# Mutating a nanobody against a C_GCAxxG_C_C family protein

The target is a C_GCAxxG_C_C family protein from Bacillota.

Target sequence: MGLSQKKEPEEEDMLRDNVKKYYLEQDYNCAETILRCIDEEYGIGLTEDDFKLVSAFGGGMGCGSSCGALCGAMAALGRLTVNTRAHATDGFKDTCADLVEAFRNKLGNTDCSELVKVYKKDDVRCLETVCLAADVFEEFYKKNVTK

Starting nanobody, numbered sequentially along the chain: DVQLVESGGGLVQAGGSLRLSCAASGFTISTVRMYWGRQAPGKGREWVSGIKPRSGKTAYASSVKGRFTISRDNAKNTLYLQMNNLKPEDTALYYCVKKVYRPIPNTAKVEEVYYWGQGTQVTVSS

Predicted complex (target, then binder):
């Protein structure tokens, strides 16, 4: 289609631009925050009940395990790309692994317990981790997920 | 079925105002990205304004910023474009546009899909 503009009219917003709003101002955890940012940016139609599915991933599932922001991003990937079920989605396992690897390459680790040692600050908690996770998802999505 | 029906176009003198409406059906307008686009005679289509799902954050092409206002009424499932200080170069067929991200069956990919309405004509006389 011969549109004269390169892309839709939007502020040059990055996915990370809404992280502070959800994470600090509205007090969502890292998983809830990343999923809300992605829903607002792409319009994937999540209900308030849908967001609750990722609430338990915060704080590395409460025990310093896998990063909640990574798990929230993984939930968004599934919601965006799976038509019926995972096993009917060719290359889905590899795509998931690739997103996790992109996260690891950017942040250095996937474990909440290790990431807090590097990124956590007393006043803003894990804000930087969530912002970097948003950057990773945005770049990964544009390069590897959109047709 | 998704339908987008634009109305409110017409002939107006330069400096005047019009409000365009887009009645949406088959989906909830507040959960997807919505846009206004336009096509001037003999030219390609161009984007005019957009509104984000949920928050309703808006954006505008530089040529209309400060003069046009996009908004929506979620209860009526209707998108609006308030056009002020109209200029002859605003003359165009104006379209309501819905953007969605659709998973591509049997792949780990998505595609961007745009649904366009039929358009409503705006003509600005000098």
């Amino acid at each position: 289609m011969g549109l004269s503009q390169k892309k839709e009219p939007e502020e040059e917003d990055m996915l990370r631009d809404n992280v502070k709003k959800y994470y600090l101002e509205q007090d969502y955890n890292c998983a809830e925050t990343i999923l809300r940012c992605i829903d607002e940016e792409y319009g994937i139609g999540l209900t308030e009940d849908d967001f609750k599915l990722v609430s338990a991933f915060g704080g590395g599932m409460g025990c310093g395990s896998s990063c909640g922001a990574l798990c929230g991003a993984m939930a968004a990937l599934g919601r965006l790309t799976v038509n019926t079920r995972a096993h009917a989605t060719d290359g889905f396992k590899d795509t998931c692994a690739d997103l996790v690897e992109a996260f690891r390459n950017k942040l250095g680790n996937t474990d909440c317990s290790e990431l807090v040692k590097v990124y956590k600050k007393d006043d803003v908690r894990c804000l930087e981790t969530v912002c970097l996770a948003a950057d990773v998802f945005e770049e990964f999505y544009k390069k590897n997920v959109t047709k | 079925d998704v339908q987008l029906v634009e109305s409110g176009g017409g002939l107006v003198q330069a400096g005047g105002s019009l409000r365009l409406s887009c009645a949406a059906s088959g989906f909830t307008i507040s959960t997807v990205r919505m846009y206004w686009g336009r096509q001037a005679p003999g030219k390609g289509r161009e984007w005019v304004s957009g509104i984000k799902p949920r928050s309703g954050k808006t954006a505008y092409a530089s040529s209309v910023k400060g003069r046009f206002t996009i908004s929506r009424d979620n209860a009526k499932n209707t998108l609006y474009l308030q056009m002020n200080n109209l200029k002859p170069e605003d003359t165009a067929l104006y379209y309501c546009v819905k953007k969605v991200y659709r998973p591509i069956p049997n792949t780990a990919k998505v595609e961007e899909v745009y649904y366009w309405g039929q358009g409503t004509q705006v003509t600005v006389s000098s």

Every structure and binding outcome here comes from computation, and none from experiment.

## CDR3 and the target's C-terminal end

The first mutant changes the binder's Lys109 to Arg. This CDR3 lysine hydrogen-bonds to the backbone of target Asn144 and rests against Val145. The predicted effect on binding is neutral, so the starting design remains the reference, the best design so far. Arginine only grazes target Thr81 and Val145, while binder Glu112 gains a hydrogen bond to target Tyr141, which may offset the loss.

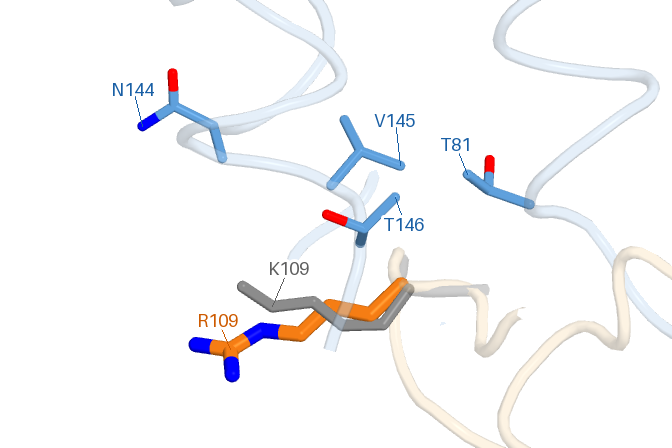
Lys109 to Arg, with the old side chain in gray, the new one in orange, and target Thr81, Asn144, Val145 and Thr146 in blue. Each close-up shows one of several predicted models, with close polar atoms joined by dashes; the text goes by what most predictions agree on, which may be fewer bonds.

The next mutant combines Ser55 to Thr in CDR2 with Val110 to Leu in CDR3. Ser55 hydrogen-bonds to target Glu40. Val110 sits against target Leu80, Thr81, Tyr141, Val145 and Thr146, and pairs its backbone with Val145 and Lys147. Swapping in the pair is predicted to weaken binding, and both are dropped. Thr55 keeps its hydrogen bond. Leu110 pairs with target Asn144 and Thr146 instead, and binder Ile104 and Glu111 lose touch with target Lys147. Leucine's shape may fit less well, but neither mutation is tested alone.

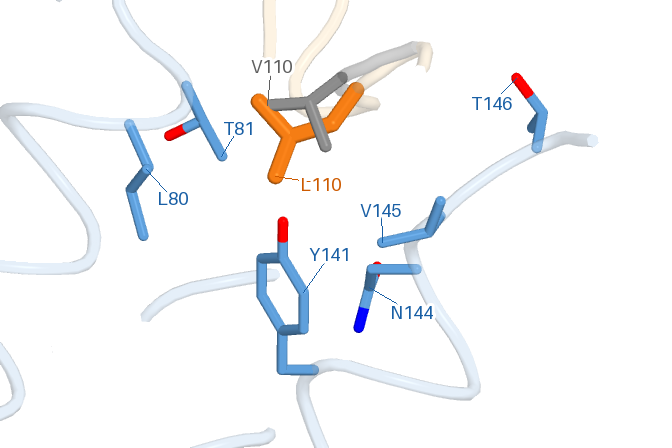
Val110 to Leu, with target Leu80, Thr81, Tyr141 and Val145.

Tyr101 to Leu comes with Asn106 to Asp, both in CDR3. Tyr101 lies against target Tyr42, Leu80 and Tyr141, and Asn106 forms a backbone hydrogen bond with target Asp90. With both installed, the nanobody is modelled as an equivalent binder, and the reference stands. Leu101 reaches the same partners, suggesting that this hydrophobic patch does not require a ring. Asp106 loses the backbone bond, while binder Lys109 gains a hydrogen bond to target Asn144, so gains and losses may cancel.

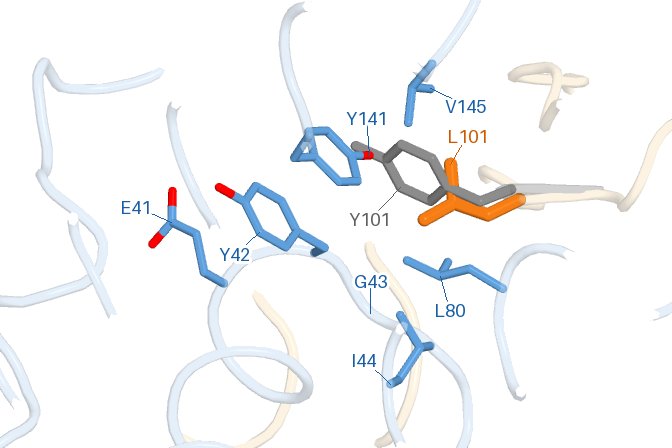
Tyr101 to Leu, with target Tyr42, Ile44, Leu80 and Tyr141.

Thr107 to Tyr changes a CDR3 residue that only brushes target Thr81, Thr89 and Asp90. The computed effect on binding is null, and the mutation is not kept. Tyrosine is just as loosely engaged, so its extra bulk apparently finds nothing to fill.

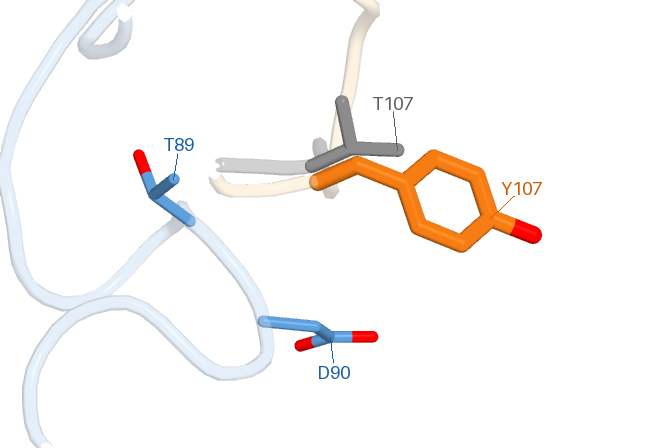
Thr107 to Tyr, with target Thr89 and Asp90.

Another mutant joins Tyr101 to Val with Thr107 to Ile, changing the ring beside target Tyr42, Leu80 and Tyr141 and the peripheral threonine. The predicted effect on binding is positive, and this mutant becomes the reference. Val101 keeps Leu80 and Tyr141 and exchanges Tyr42 for target Ile44, while binder Pro103 now reaches Leu80 too. Ile107 remains peripheral. A compact side chain at 101 may let the loop settle into the hydrophobic patch, though the credit belongs to the pair.

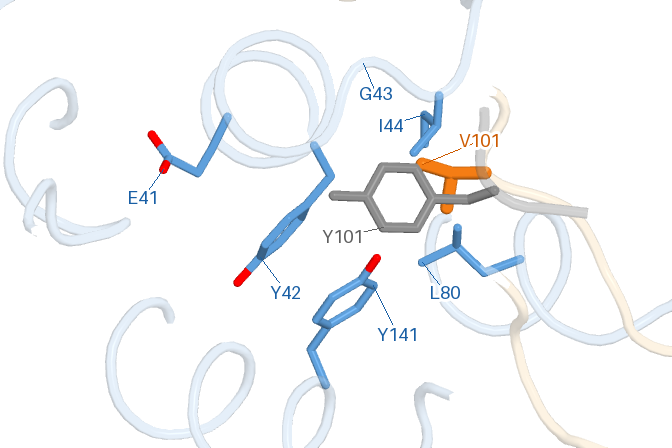
Tyr101 to Val, with target Tyr42, Ile44, Leu80 and Tyr141.

## The target's N-terminal loop and the Glu40 helix

Tyr35 to His alters a CDR1 ring that lies against target Glu8 and Pro9. Swapping in histidine is expected to leave the nanobody a weaker binder, so Tyr35 stays. His35 touches target Leu3 instead, and binder Trp47 loses its contact with Glu8. The smaller, more polar ring probably supports this stretch of the target's loop less well.

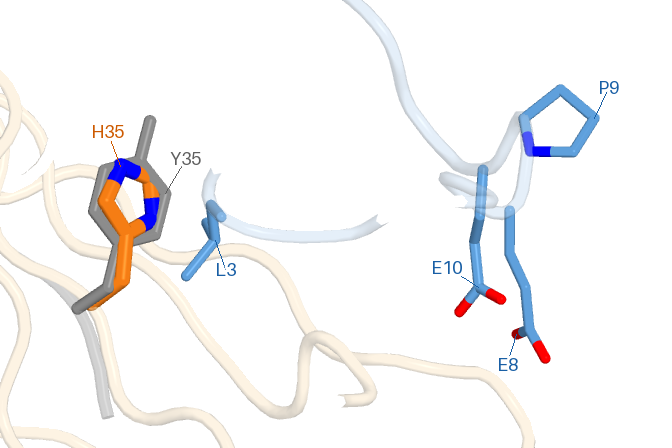
Tyr35 to His, with target Leu3, Glu8, Pro9 and Glu10.

Ser55 to Asp is paired with Lys109 to Tyr. In the reference, Ser55 hydrogen-bonds to target Glu40, and Lys109 both touches and hydrogen-bonds to target Asn144. With these installed, the nanobody is predicted to be an inferior binder, and neither is retained. Asp55 forms a salt bridge with target Lys21, but puts a negative charge beside Glu40 in place of the hydrogen bond. Tyr109 touches Asn144 without bonding to it. Either the repulsion or the lost bonds could be responsible.

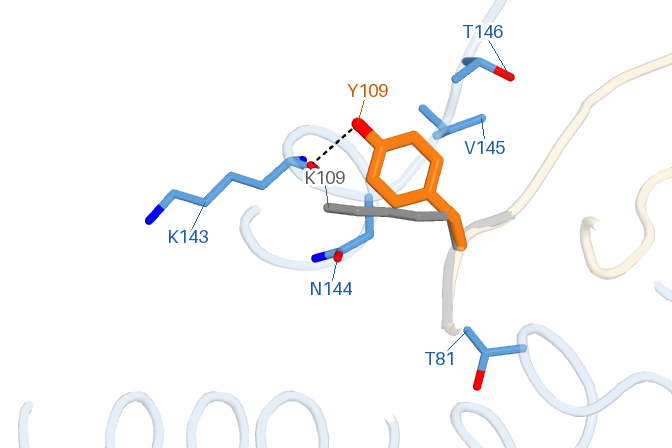
Lys109 to Tyr, with target Lys143, Asn144, Val145 and Thr146.

Pro53 to Asn replaces a CDR2 proline resting on target Glu40. The computed effect on binding is unfavorable, and the proline stays. Asn53 keeps that contact and adds a hydrogen bond to the backbone of target Asp39, but binder Trp47, Lys52 and Val101 lose contact with target Leu3, Glu10 and Leu80, respectively. Proline restricts the backbone, and its hold on the shape of CDR2 may be worth more than the added bond.

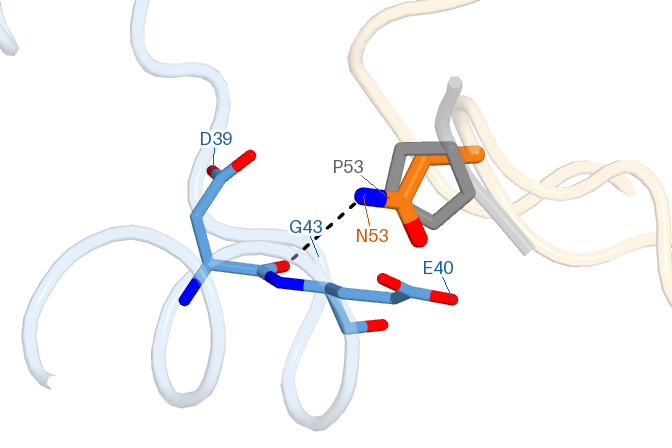
Pro53 to Asn, with target Asp39, Glu40 and Gly43.

Tyr35 to Thr returns to the ring against target Glu8 and Pro9. The predicted effect on binding is strongly negative, and the reference is unchanged. Thr35 makes no lasting contact with the target, and binder Trp47, Lys52 and Ala59 lose their hold on target Leu3, Glu10 and Pro9, respectively. Histidine costs something here and threonine much more, which suggests that the target's loop needs a large aromatic surface to lie on.

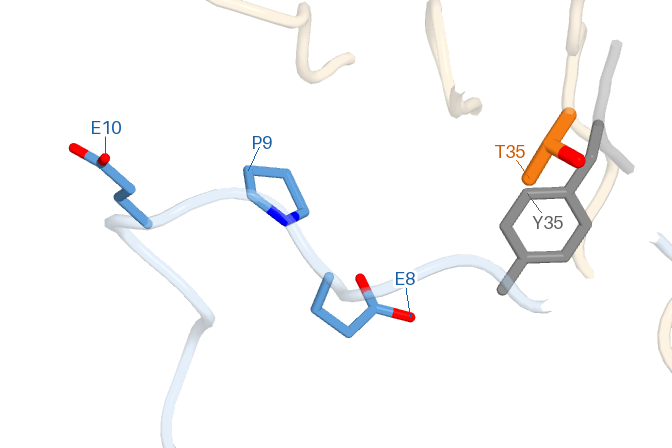
Tyr35 to Thr, with target Glu8, Pro9 and Glu10.

Thr31 to Asn changes a CDR1 residue that touches target Gly45 and shares a backbone hydrogen bond with it. Swapping in asparagine is modelled to give an equally good binder, and Thr31 is retained. Asn31 only skims target Gly43, Gly45 and Leu46, so the Gly45 contact seems to contribute little.

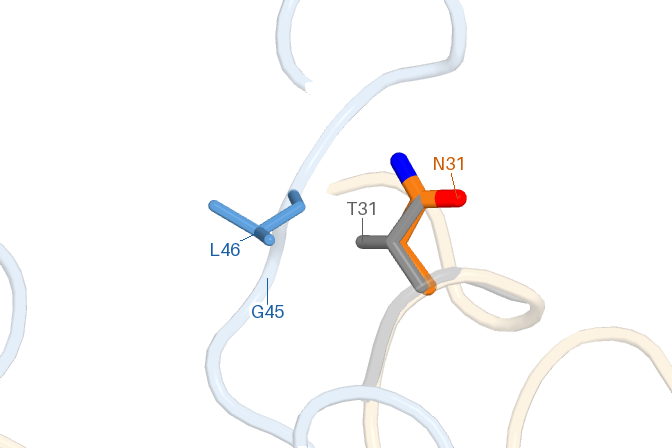
Thr31 to Asn, with target Gly45 and Leu46.

## The Leu80 patch and its surroundings

Val110 to Ile changes a residue that, in the current reference, touches target Leu80 and pairs its backbone with Asn144 and Thr146. With isoleucine installed, the nanobody is predicted to be a superior binder, and it becomes the reference. Ile110 keeps those interactions and also nestles against target Thr81, Tyr141, Asn144 and Val145. Like valine and unlike leucine, isoleucine branches at the beta carbon, which suits an extended backbone. It probably preserves the pairing while filling more space, although the earlier leucine mutant had a different background and a second mutation.

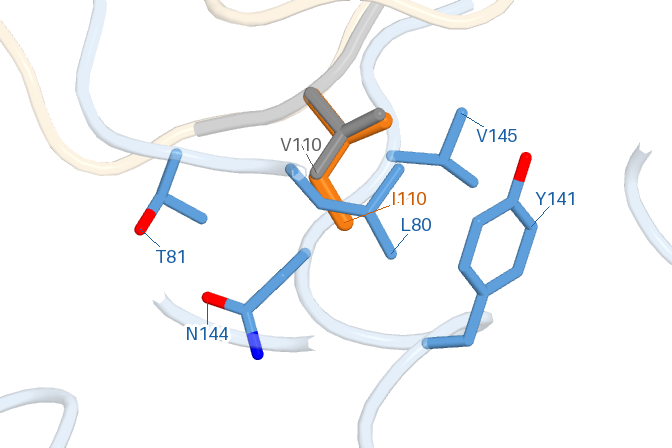
Val110 to Ile, with target Leu80, Thr81, Tyr141, Asn144 and Val145.

Pro103 to Arg replaces a CDR3 proline lying along target Leu80, Thr81, Val82 and Asn83. The computed effect on binding is unfavorable, so Pro103 stays. Arginine hydrogen-bonds to the backbone of target Arg79 and Val82, but gives up Leu80 and brings its positive charge close to that of Arg79. Binder Val101 also loses target Tyr141. Repulsion and a looser hydrophobic fit likely outweigh the new bonds.

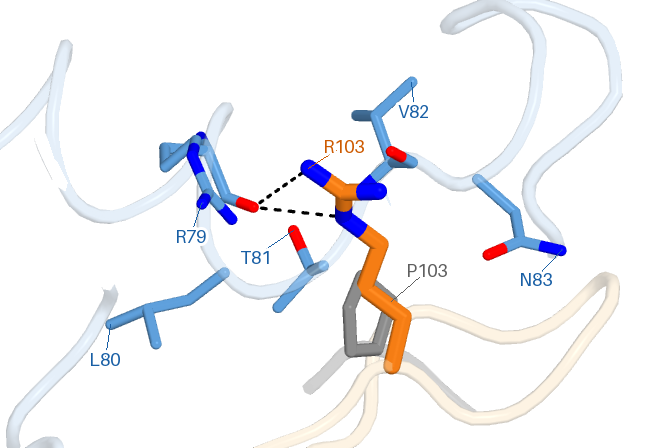
Pro103 to Arg, with target Arg79, Leu80, Thr81, Val82 and Asn83.

## Around target Glu8 and the Glu40 helix

Pro53 to Leu revisits the proline on target Glu40. The predicted effect on binding is negative, and the mutation is set aside. Leu53 touches both Glu40 and target Gly43, but binder Lys52 again slips from target Glu10. A polar and a hydrophobic replacement each add a local contact yet fare worse, which points to proline's backbone geometry as the useful feature.

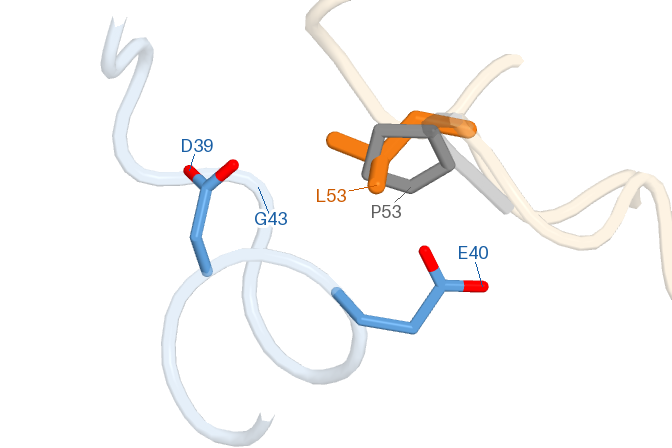
Pro53 to Leu, with target Asp39, Glu40 and Gly43.

Lys99 to Tyr changes a CDR3 lysine that forms a salt bridge with target Glu8. Swapping in tyrosine is expected to make a weaker binder, so the lysine remains. Tyr99 has only glancing contact with target Tyr42, Gly43 and Tyr141. The Glu8 bridge disappears, as does the one between binder Arg33 and target Glu10, and binder Tyr35 loses target Pro9. The positive charge probably helps hold this acidic loop in place.

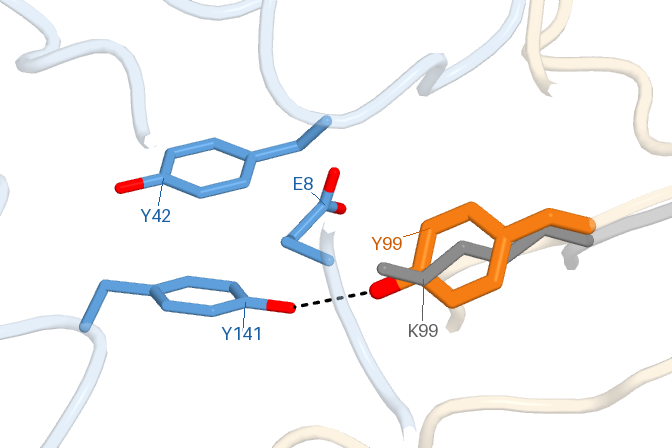
Lys99 to Tyr, with target Glu8, Tyr42 and Tyr141.

Val32 to Tyr enlarges a CDR1 residue that scarcely reaches target Gly43. With tyrosine installed, the nanobody is modelled as an equivalent binder, and the reference stands. The ring settles against target Gly45, but contact along this edge again appears to matter little.

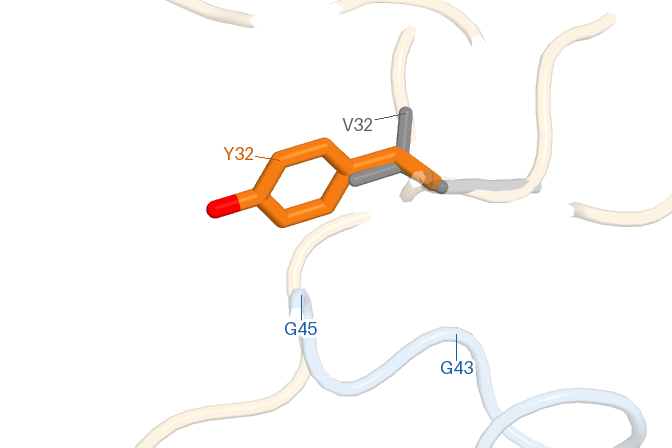
Val32 to Tyr, with target Gly43 and Gly45.

## CDR3 and CDR1 at the target surface

One mutant combines Val101 to Tyr, restoring the starting residue, with Pro103 to Ala. Val101 touches target Leu80 and Tyr141, and Pro103 runs along target Leu80 through Asn83. The computed effect on binding is strongly unfavorable, and both are discarded. Tyr101 lies against target Tyr42 and Tyr141, and Ala103 keeps Thr81, Val82 and Asn83, but neither reaches Leu80. Losing that shared hydrophobic contact is a plausible cause, though the mutations' separate effects are unknown.

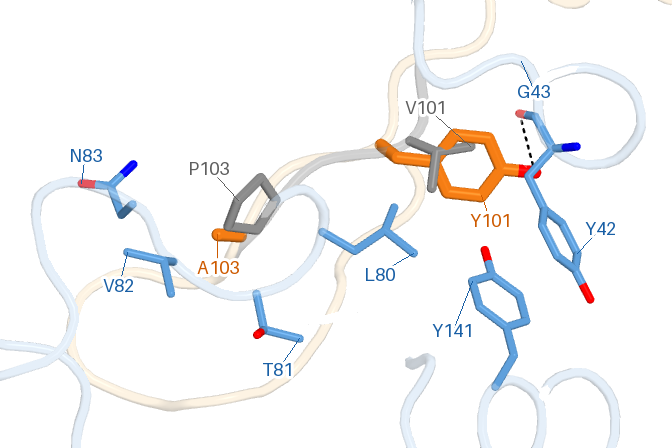
Val101 to Tyr and Pro103 to Ala, with target Tyr42, Leu80, Thr81, Val82, Asn83 and Tyr141.

Asn106 to Gly removes the side chain from a residue whose backbone hydrogen-bonds to target Asp90. The predicted effect on binding is neutral, and Asn106 is kept. Glycine makes the same backbone bond, so the side chain seems dispensable.

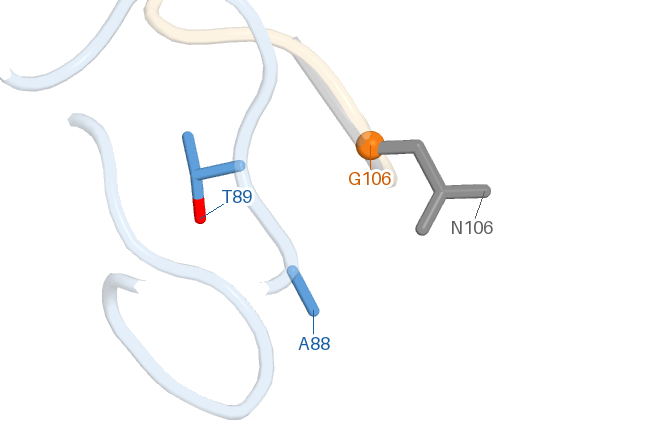
Asn106 to Gly, with target Ala88 and Thr89.

Arg33 to Lys changes a CDR1 residue that forms salt bridges with target Glu10 and Glu41, hydrogen-bonds to the Glu41 backbone, and leans on Glu10 and Tyr42. Swapping in lysine is predicted to give a stronger binder, which becomes the reference. Lys33 keeps the Glu10 bridge, the backbone bond and the Tyr42 contact, and rests against Glu41 without bridging to it. Binder Tyr35 now touches and hydrogen-bonds to Glu10. The slimmer cation may leave room for that neighbor while still matching the target's negative charge.

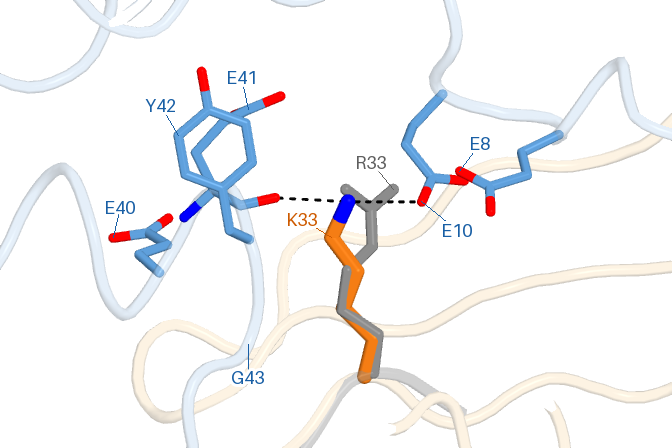
Arg33 to Lys, with target Glu8, Glu10, Glu41 and Tyr42.

## What this target wants from a binder

The best design overall carries Arg33 to Lys, Tyr101 to Val, Thr107 to Ile and Val110 to Ile. It is predicted to bind far better than the starting nanobody, with a confidently modelled interface.

Final sequence: DVQLVESGGGLVQAGGSLRLSCAASGFTISTVKMYWGRQAPGKGREWVSGIKPRSGKTAYASSVKGRFTISRDNAKNTLYLQMNNLKPEDTALYYCVKKVVRPIPNIAKIEEVYYWGQGTQVTVSS

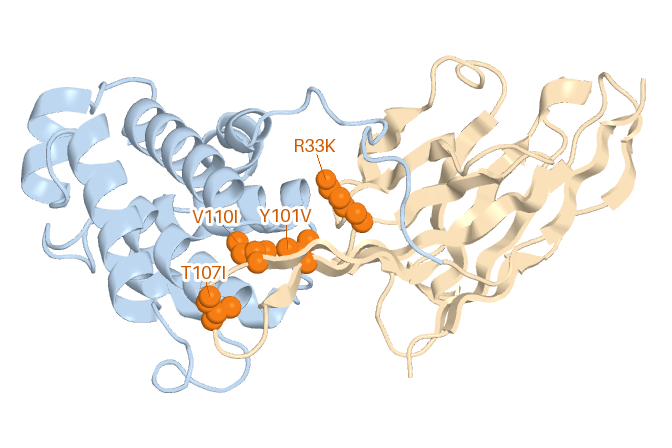
The whole final complex, with the target in pale blue, the binder in pale orange and the side chains that differ from the start as orange spheres.

Against the target's acidic N-terminal loop, the predictions favor positive charges beside a large aromatic ring: binder Lys99 for Glu8, Lys33 for Glu10, and Tyr35 against Glu8, Pro9 and Glu10. Near the target's Glu40 helix, they favor the rigid Pro53 and are consistent with a small, uncharged hydrogen-bond donor such as Ser55. Binder Trp47, Lys52, Arg54 and Lys57 add further contacts in these regions, but their importance is untested.

Around target Leu80 and Tyr141, the predictions favor closely fitting hydrophobic residues: Ile110, which also pairs its backbone with the target's C-terminal end, Pro103, and probably Val101. Binder positions 31, 32, 106 and 107 tolerate the substitutions tried, and 109 accepts arginine.

The predictions argue against shrinking Tyr35, removing the charge at 99, replacing Pro53 or Pro103, and placing like charges beside target Glu40 or Arg79. A new hydrogen bond or salt bridge does not by itself improve predicted binding when established contacts around it loosen.